# Editing a nanobody against a MerR family regulator

The target is a MerR family regulatory protein from Candidatus Kryptonia, or possibly one domain of it: MIYYIKDLALRLGVSRVTIINWEKRGFLKKPKRDKNNRRIYTDDDIREILSLVRETDYFKNLKKYRRNKKSNQTG

The starting binder is a nanobody of 116 residues: QVQLQESGGGLVQAGGSLRLSCVASGRTEGLDYQVWFRQAPGKERKFVAAINGGIIMYAESVKGRFTISRDNAKNTVHLQMNSLKPEDTAVYYCHSYDDDRYRSYWGKGTQVTVSS

In silico complex, binder last:
């Protein structure tokens, strides 16, 4: 089954731009492209990326840091 | 074609160390994205560590205890595993991705068993 970057973004709960930036920084592998230059993902690709993102606190800490940045807002 | 072979697994007591190796043979040019996954019985395969060019990533559960490295002269990726816990018990799989051909390669796995 073939998925597009929108499908990956939905499963991860992040924007497509976020995924593209992760790829550019070397955190994610470079996916195959279709004839219209759209990123395509297999079922295995989706599972691998989900596992990488879920298990790596770098991605969690970035989201957590933005949410918890309020610690210095009022105090 | 690329073939991956893991070695270095075995039985070790908690707190011990093991060094896994993954040797790539065949057409190995372009294998920049190299990853270790592990799978415990009855559970899904989970990310452990990756090396991609100069970028290294670790699962939080292994950070500070495991070290991934690459020896390009030998086409070998290593996973040094220190301070092992029973929770680290799994089959460890080497995975490589060829960016040029968009092909994934998997080793057969090596068993790591950590006893308390």
């Amino acid at each position: 089954m073939i998925y597009y970057i929108k499908d990956l973004a939905l499963r991860l709960g992040v924007s497509r731009v976020t995924i593209i930036n992760w790829e550019k920084r070397g955190f994610l592998k470079k996916p195959k492209r279709d004839k219209n230059n759209r990123r395509i993902y297999t079922d295995d690709d989706i599972r691998e990326i989900l596992s990488l993102v879920r298990e790596t606190d770098y991605f969690k800490n970035l989201k957590k840091y933005r949410r918890n940045k309020k610690s210095n807002q009022t105090g | 074609q690329v073939q991956l072979q893991e070695s270095g697994g075995g039985l070790v007591q908690a707190g011990g160390s093991l060094r896994l190796s993954c040797v790539a043979s065949g057409r190995t040019e372009g294998l920049d994205y190299q990853v270790w996954f592990r799978q415990a019985p009855g559970k899904e395969r989970k990310f452990v560590a990756a090396i991609n060019g100069g970028i290294i990533m670790y699962a939080e559960s292994v950070k500070g205890r495991f070290t991934i490295s690459r020896d390009n002269a030998k086409n070998t990726v290593h996973l040094q595993m220190n301070s092992l816990k029973p929770e680290d018990t799994a089959v460890y799989y080497c995975h490589s991705y060829d960016d040029d051909r968009y092909r994934s390669y998997w080793g057969k796995g090596t068993q790591v068993t950590v006893s308390s």

The site joins a target loop, Gly26 to Lys32, with a mostly helical stretch from Arg47 to Phe59. The binder's CDR loops meet the target loop, while its framework residues Phe37, Phe47 and Glu60 lie against the helical stretch. Residues are numbered sequentially along each chain, without an antibody scheme. All structures and binding outcomes here are computer predictions, not measurements.

Each variant is made from, and compared with, the working design, meaning the best one so far.

1. Do Tyr33→His, Asn52→Ile and Tyr97→Leu affect binding? They seem to: predicted binding weakens sharply, and no reliable complex emerges. Both tyrosines originally rest on target Lys29, while Asn52 and Tyr97 hydrogen-bond to the target backbone at Gly26 and Lys30. Isoleucine and leucine side chains cannot make such bonds, which may contribute.

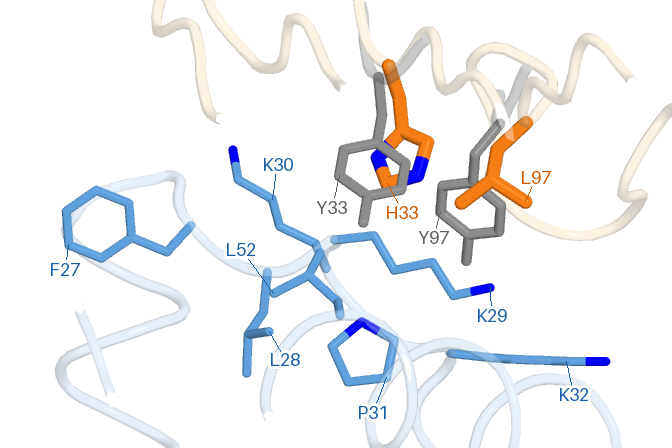
Tyr97→Leu and Tyr33→His overlaid on the earlier pose, with old side chains gray, new ones orange and target residues, including Lys29 and Lys30, blue. Here and below, any dashes link polar atoms that lie close in one sampled model; the text follows the consensus of the predictions, so the two can differ.

2. Do Gln34→Arg and Tyr102→Gly strengthen or weaken the complex? They weaken it greatly in the prediction, leaving the binder's placement uncertain. Gln34 has no steady contact to lose, but glycine removes the ring that covers target Pro31 and Lys32, making it the likelier cause.

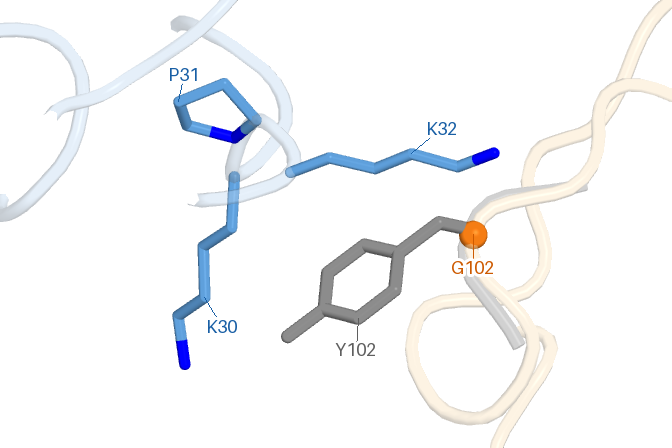
Tyr102→Gly beside target Lys30, Pro31 and Lys32.

3. With Tyr58→Arg and Asp100→Tyr, would the binder hold the target more firmly? Yes, it is predicted to, and this becomes the working design. Binder residue 58 grazes target Glu55 and Thr56 before and after, with arginine also brushing the target's own Tyr58. Residue 100 has no steady contact either way. Arginine may suit the acidic neighborhood, but the contacts do not explain the gain.

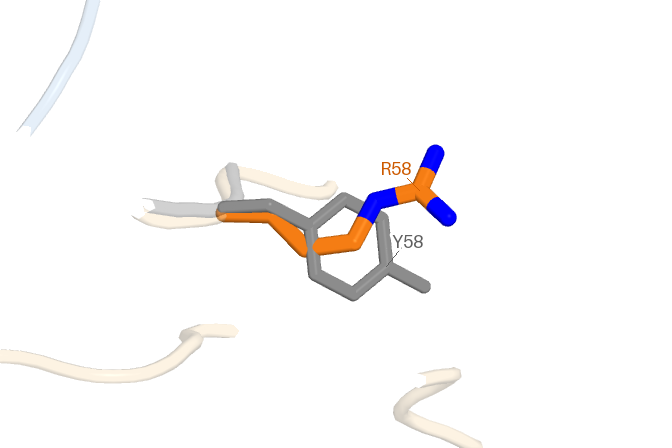
The binder's Tyr58→Arg, with no target residue close enough to draw.

4. Do Tyr33→Trp and Tyr102→Trp change how well the binder binds? Apparently so: modelled binding weakens, and neither is kept. Trp33 spreads beyond target Lys29 onto Phe27, Leu28 and Leu52, whereas Trp102 keeps target Lys32 but loses Pro31. That loss may outweigh the added packing.

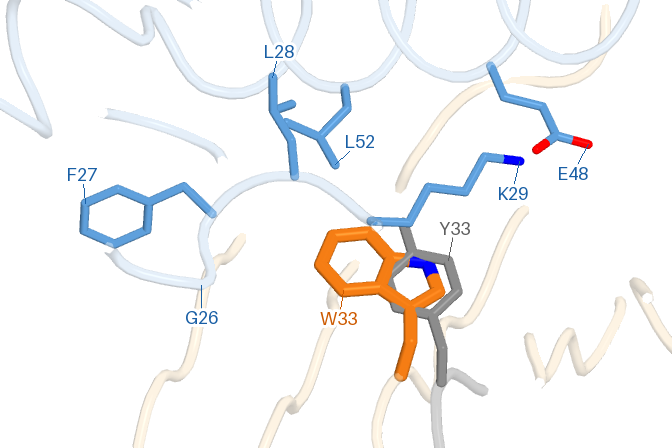
Tyr33→Trp among target Phe27, Leu28, Lys29 and Leu52.

5. Is the complex stronger or weaker with Tyr33→Ile and Tyr102→Arg? It is predicted to be far weaker, with no dependable arrangement of the two chains. The rings lying on target Lys29, Pro31 and Lys32 disappear together. Flat rings pack well against proline and the carbon chain of lysine, so either could be missed.

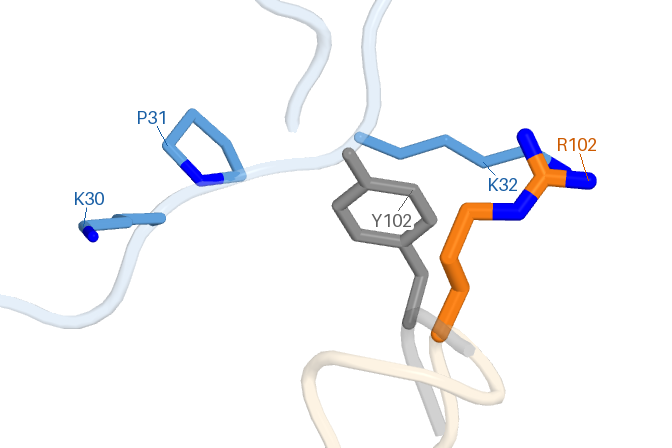
Tyr102→Arg overlaid on the earlier pose, near target Pro31 and Lys32.

6. Would Asn52→Leu and Tyr102→Asp give a firmer hold? No, the expected hold is much looser, and the binder finds no clear position. Leucine lacks asparagine's polar group for bonding to target Gly26, and aspartate, despite the target lysines nearby, probably makes a poor cover for Pro31.

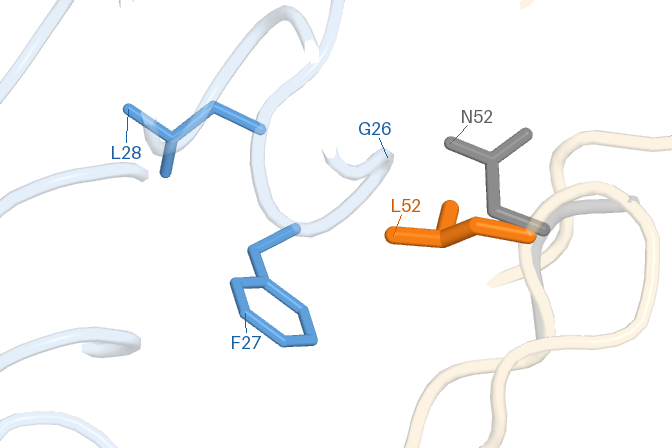
Asn52→Leu superimposed on the earlier pose, by target Gly26, Phe27 and Leu28.

7. Do Ala59→Ile and Tyr102→Ser matter for binding? They seem to: computed binding falls steeply, with no trustworthy structure to inspect. Isoleucine may crowd the spot where alanine meets target Glu55, while serine offers little surface to target Pro31 and Lys32.

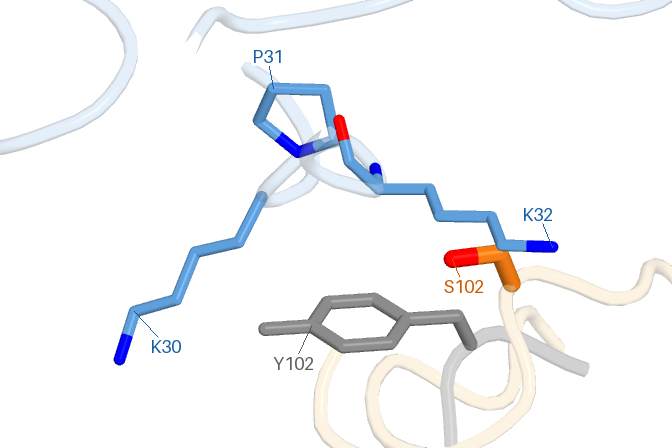
Tyr102→Ser next to target Lys30, Pro31 and Lys32.

8. Do Tyr33→Asn and Ile55→Thr strengthen or weaken the complex? They weaken the predicted complex severely, and its geometry becomes uncertain. Tyr33 lies against target Lys29 and Ile55 against target Phe27, and smaller, more polar replacements plausibly give up packing at both.

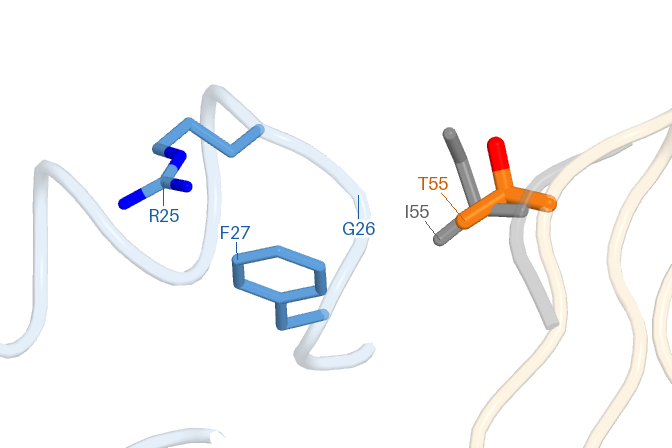
Ile55→Thr overlaid on the earlier pose, near target Arg25, Gly26 and Phe27.

9. With Tyr33→Arg and Arg58→Trp, would the binder grip more firmly? No, the predicted grip is about the same, so the working design stays. Arg33 keeps target Lys29, adds Leu28 and hydrogen-bonds to the backbone of Gly26 and Phe27, while Trp58 remains peripheral. Elsewhere, binder Tyr102 gains target Lys30, but binder His95 loses a hydrogen bond to target Glu48. Gains and losses may cancel, and position 33 evidently can do without a ring here.

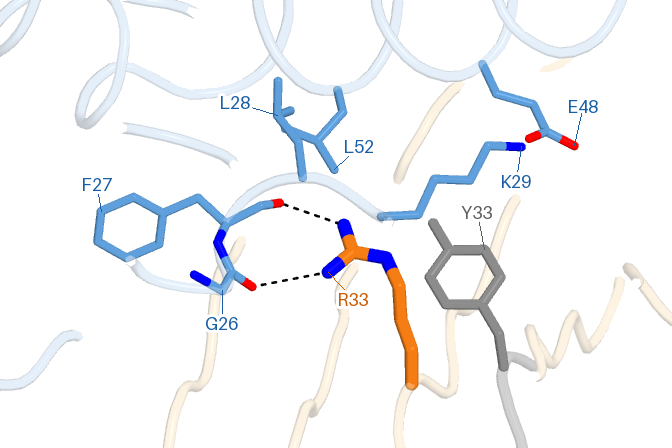
Tyr33→Arg beside target Gly26, Phe27, Leu28 and Lys29.

10. Do Tyr33→Trp, Asn52→His and Tyr102→Trp affect binding? They seem to: predicted binding improves, and all three enter the working design. Trp33 now spans target Gly26 to Lys29. His52 keeps the backbone bond to target Gly26 and also presses against it. Trp102 retains target Pro31 and Lys32 and adds a bond to the Pro31 backbone. Binder Asp99 gains a bond to the backbone of target Lys30, although binder Phe47 leaves target Glu55 and the His95 bond to target Glu48 goes. Only His52 separates this from variant 4, so histidine makes the difference alongside these tryptophans, perhaps by seating them better on the loop.

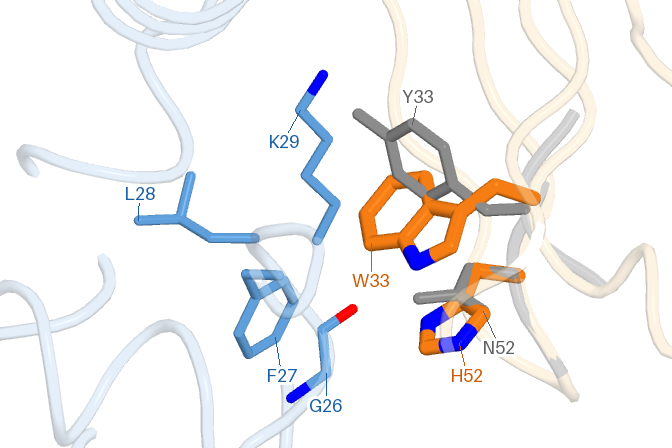
Tyr33→Trp and Asn52→His along target Gly26 to Lys29, with the old binder overlaid on the new pose.

11. Do Ile55→Val, Arg58→Tyr and Trp102→Tyr tighten or loosen the complex? They loosen it, by prediction. Val55 keeps target Phe27 but no longer reaches Gly26, Tyr102 loses the bond to target Pro31, and binder residue 58 stays marginal. New packing, of Tyr102 on target Lys30 and of binder Trp33 and Met57 on target Leu52, apparently does not compensate.

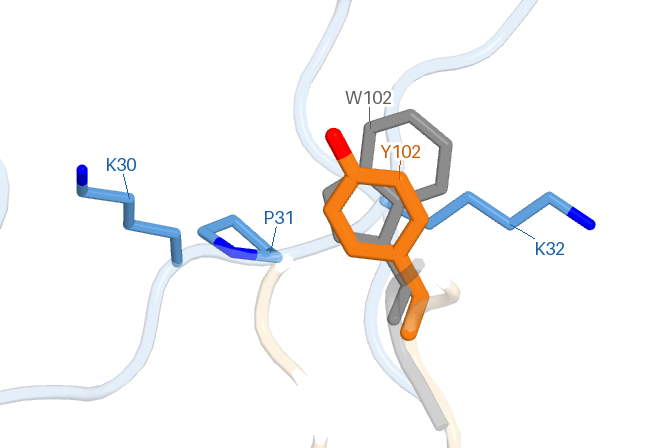
Trp102→Tyr against target Lys30, Pro31 and Lys32.

12. Would Trp33→Tyr, Met57→Phe and Arg58→Tyr make the hold firmer? No, the modelled hold is less firm. Tyr33 reaches only target Lys29, and binder Ile55 slips off target Gly26. Phe57 adds target Leu52, binder Phe47 and His95 gain contacts along the helical stretch, and residue 58 still just skims target Thr56. Covering the loop may matter more than those gains, though no edit is isolated.

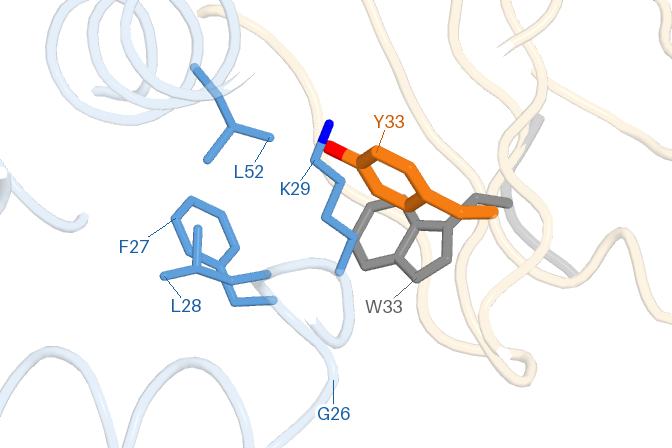
Trp33→Tyr near target Gly26 to Lys29 and Leu52.

13. Do His52→Asn and Arg58→Tyr influence binding? It appears so: predicted binding drops heavily, with no convincing complex. Reverting His52 presumably gives up its snug fit on target Gly26. Yet this sequence differs from variant 4, which does dock, only at position 58. Arginine there thus seems to help more than its faint touch on target Thr56 suggests.

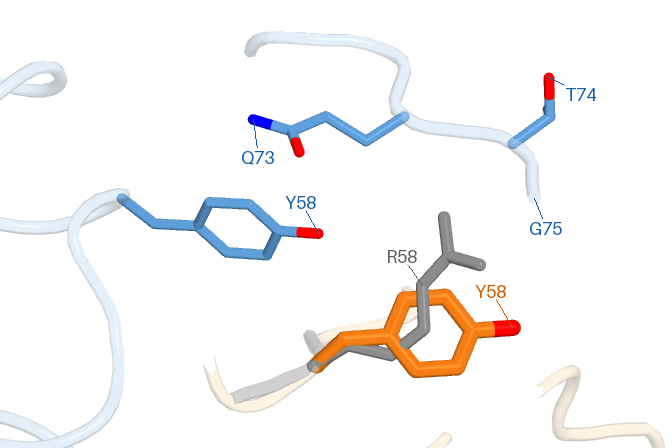
The binder's Arg58→Tyr overlaid on the earlier pose, with target Tyr58, Gln73, Thr74 and Gly75.

14. Is the complex stronger or weaker with His52→Ser and His95→Gly? Much weaker, as computed, and the binder cannot be placed reliably. Serine may be too short to stand in for histidine at target Gly26. His95 only grazes target Glu48, but glycine could make CDR3 floppier.

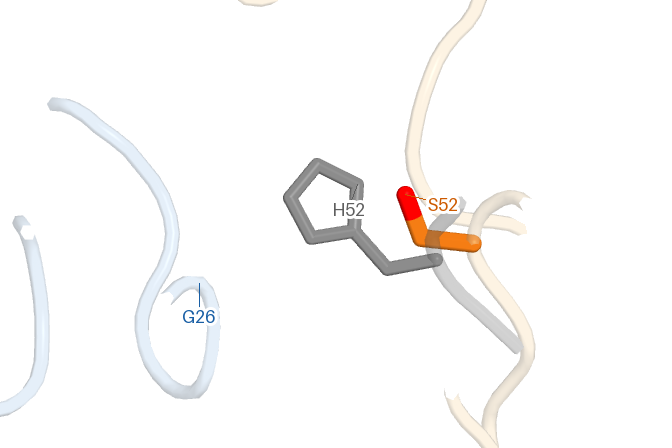
His52→Ser superimposed on the earlier pose, beside target Gly26.

15. With His95→Phe and Tyr97→Trp, would the binder hold on more firmly? No, far less firmly in the prediction, and without a settled position. Tyr97 both leans on target Lys29 and bonds to the Lys30 backbone, a fit that bulkier tryptophan may not reproduce. Phe95 also puts a nonpolar ring where histidine borders target Glu48.

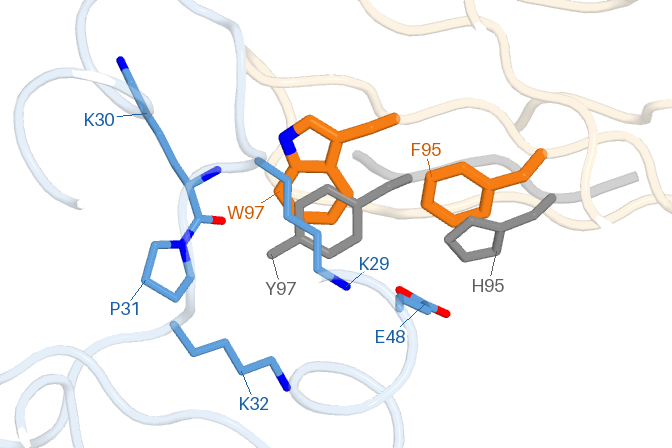
Tyr97→Trp and His95→Phe near target Lys29, Lys30 and Glu48.

16. Do Gly54→Tyr, Ala59→Asp and Tyr97→Phe affect binding? They seem to: expected binding is far poorer, with no dependable structure. Phenylalanine lacks the hydroxyl that likely bonds to target Lys30, and aspartate brings a like charge to target Glu55. Gly54 has no steady contact, though replacing it could strain CDR2. Any of the three might be responsible.

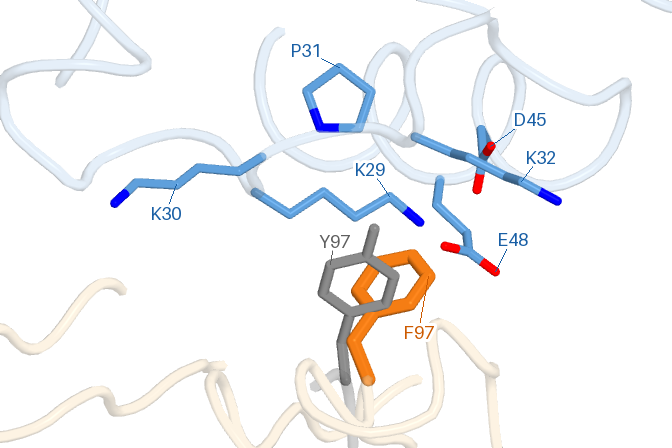
Tyr97→Phe overlaid on the earlier pose, near target Lys29, Lys30 and Glu48.

17. Do Arg58→Lys and Arg103→Glu strengthen or weaken the complex? They strengthen the predicted complex, and both join the working design. Lys58 keeps the positive charge and brushes target Glu55 as well as Thr56, while residue 103 has no steady contact before or after. Glutamate may suit the lysine-rich target loop from a distance, but direct contacts leave the gain unexplained.

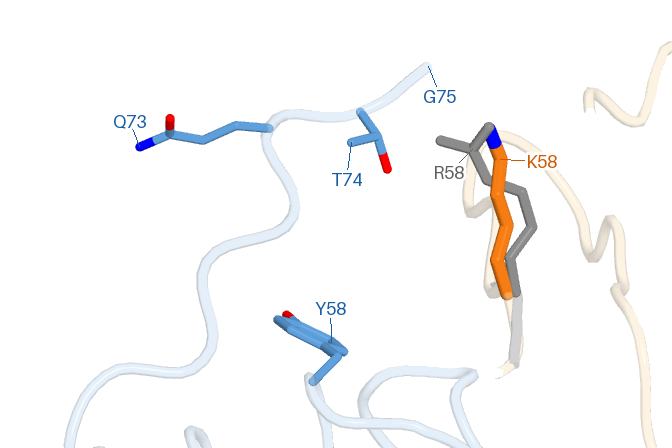
The binder's Arg58→Lys, with target Tyr58, Gln73, Thr74 and Gly75.

18. Would Ile55→Gln and Ala59→Leu give a firmer grip? No, the modelled grip is much weaker. Gln55 stays on target Phe27 but trades packing on Gly26 for a bond to the Arg25 backbone. Leu59 still meets target Glu55. Binder Lys58 gains bonds to target Asp57 and binder Glu60 reaches target Lys60, but binder Phe47 loses both its packing and its hydrogen bond with target Ser51. The larger side chains may lever the framework off the helix.

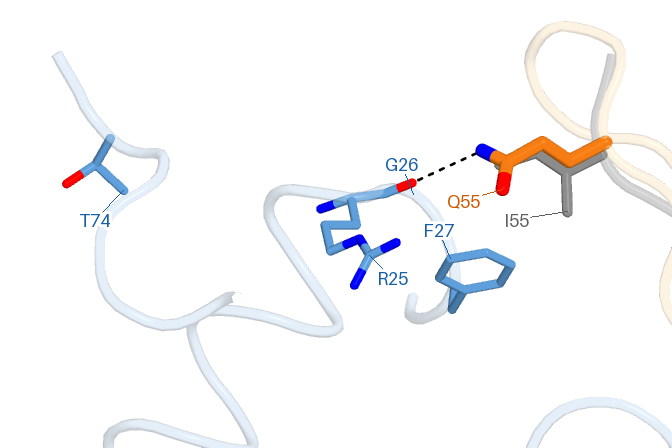
Ile55→Gln beside target Arg25, Gly26 and Phe27.

The best design overall is variant 17: QVQLQESGGGLVQAGGSLRLSCVASGRTEGLDWQVWFRQAPGKERKFVAAIHGGIIMKAESVKGRFTISRDNAKNTVHLQMNSLKPEDTAVYYCHSYDDYRWESYWGKGTQVTVSS

It carries Tyr33→Trp, Asn52→His, Tyr58→Lys, Asp100→Tyr, Tyr102→Trp and Arg103→Glu. It is predicted to bind far better than the starting nanobody, through a confidently modelled interface.

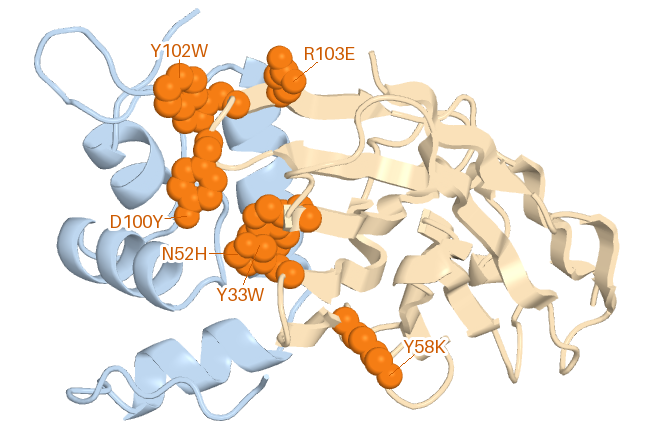
The final complex, with the target pale blue, the binder pale orange and side chains that differ from the start as orange spheres.

What does this target want from a binder? The predictions favor large side chains that cover its Gly26 to Lys32 loop, with polar groups that bond to the loop's backbone. On the binder, that means Trp33 and Trp102 in combination with His52, supported by Tyr97 and Asp99, with hydrophobic Ile55 and Met57 against target Phe27. Along the helical stretch, the favored design keeps Phe37 on target Glu48, Phe47 on target Ser51 and Leu52, and both Glu60 and a small Ala59 at target Glu55. A positive residue at binder position 58 also appears useful, despite its light contact.

The predictions disfavor variants with smaller side chains at 33, nonaromatic ones at 102, aliphatic ones or serine at 52, larger ones at 59, or the tested replacements for Ile55 and Tyr97. Those edits all come in combinations, so the blame on each is an inference. Extra contacts alone do not ensure better predicted binding, especially when they cost coverage of the target loop or the binder's hold on target Ser51.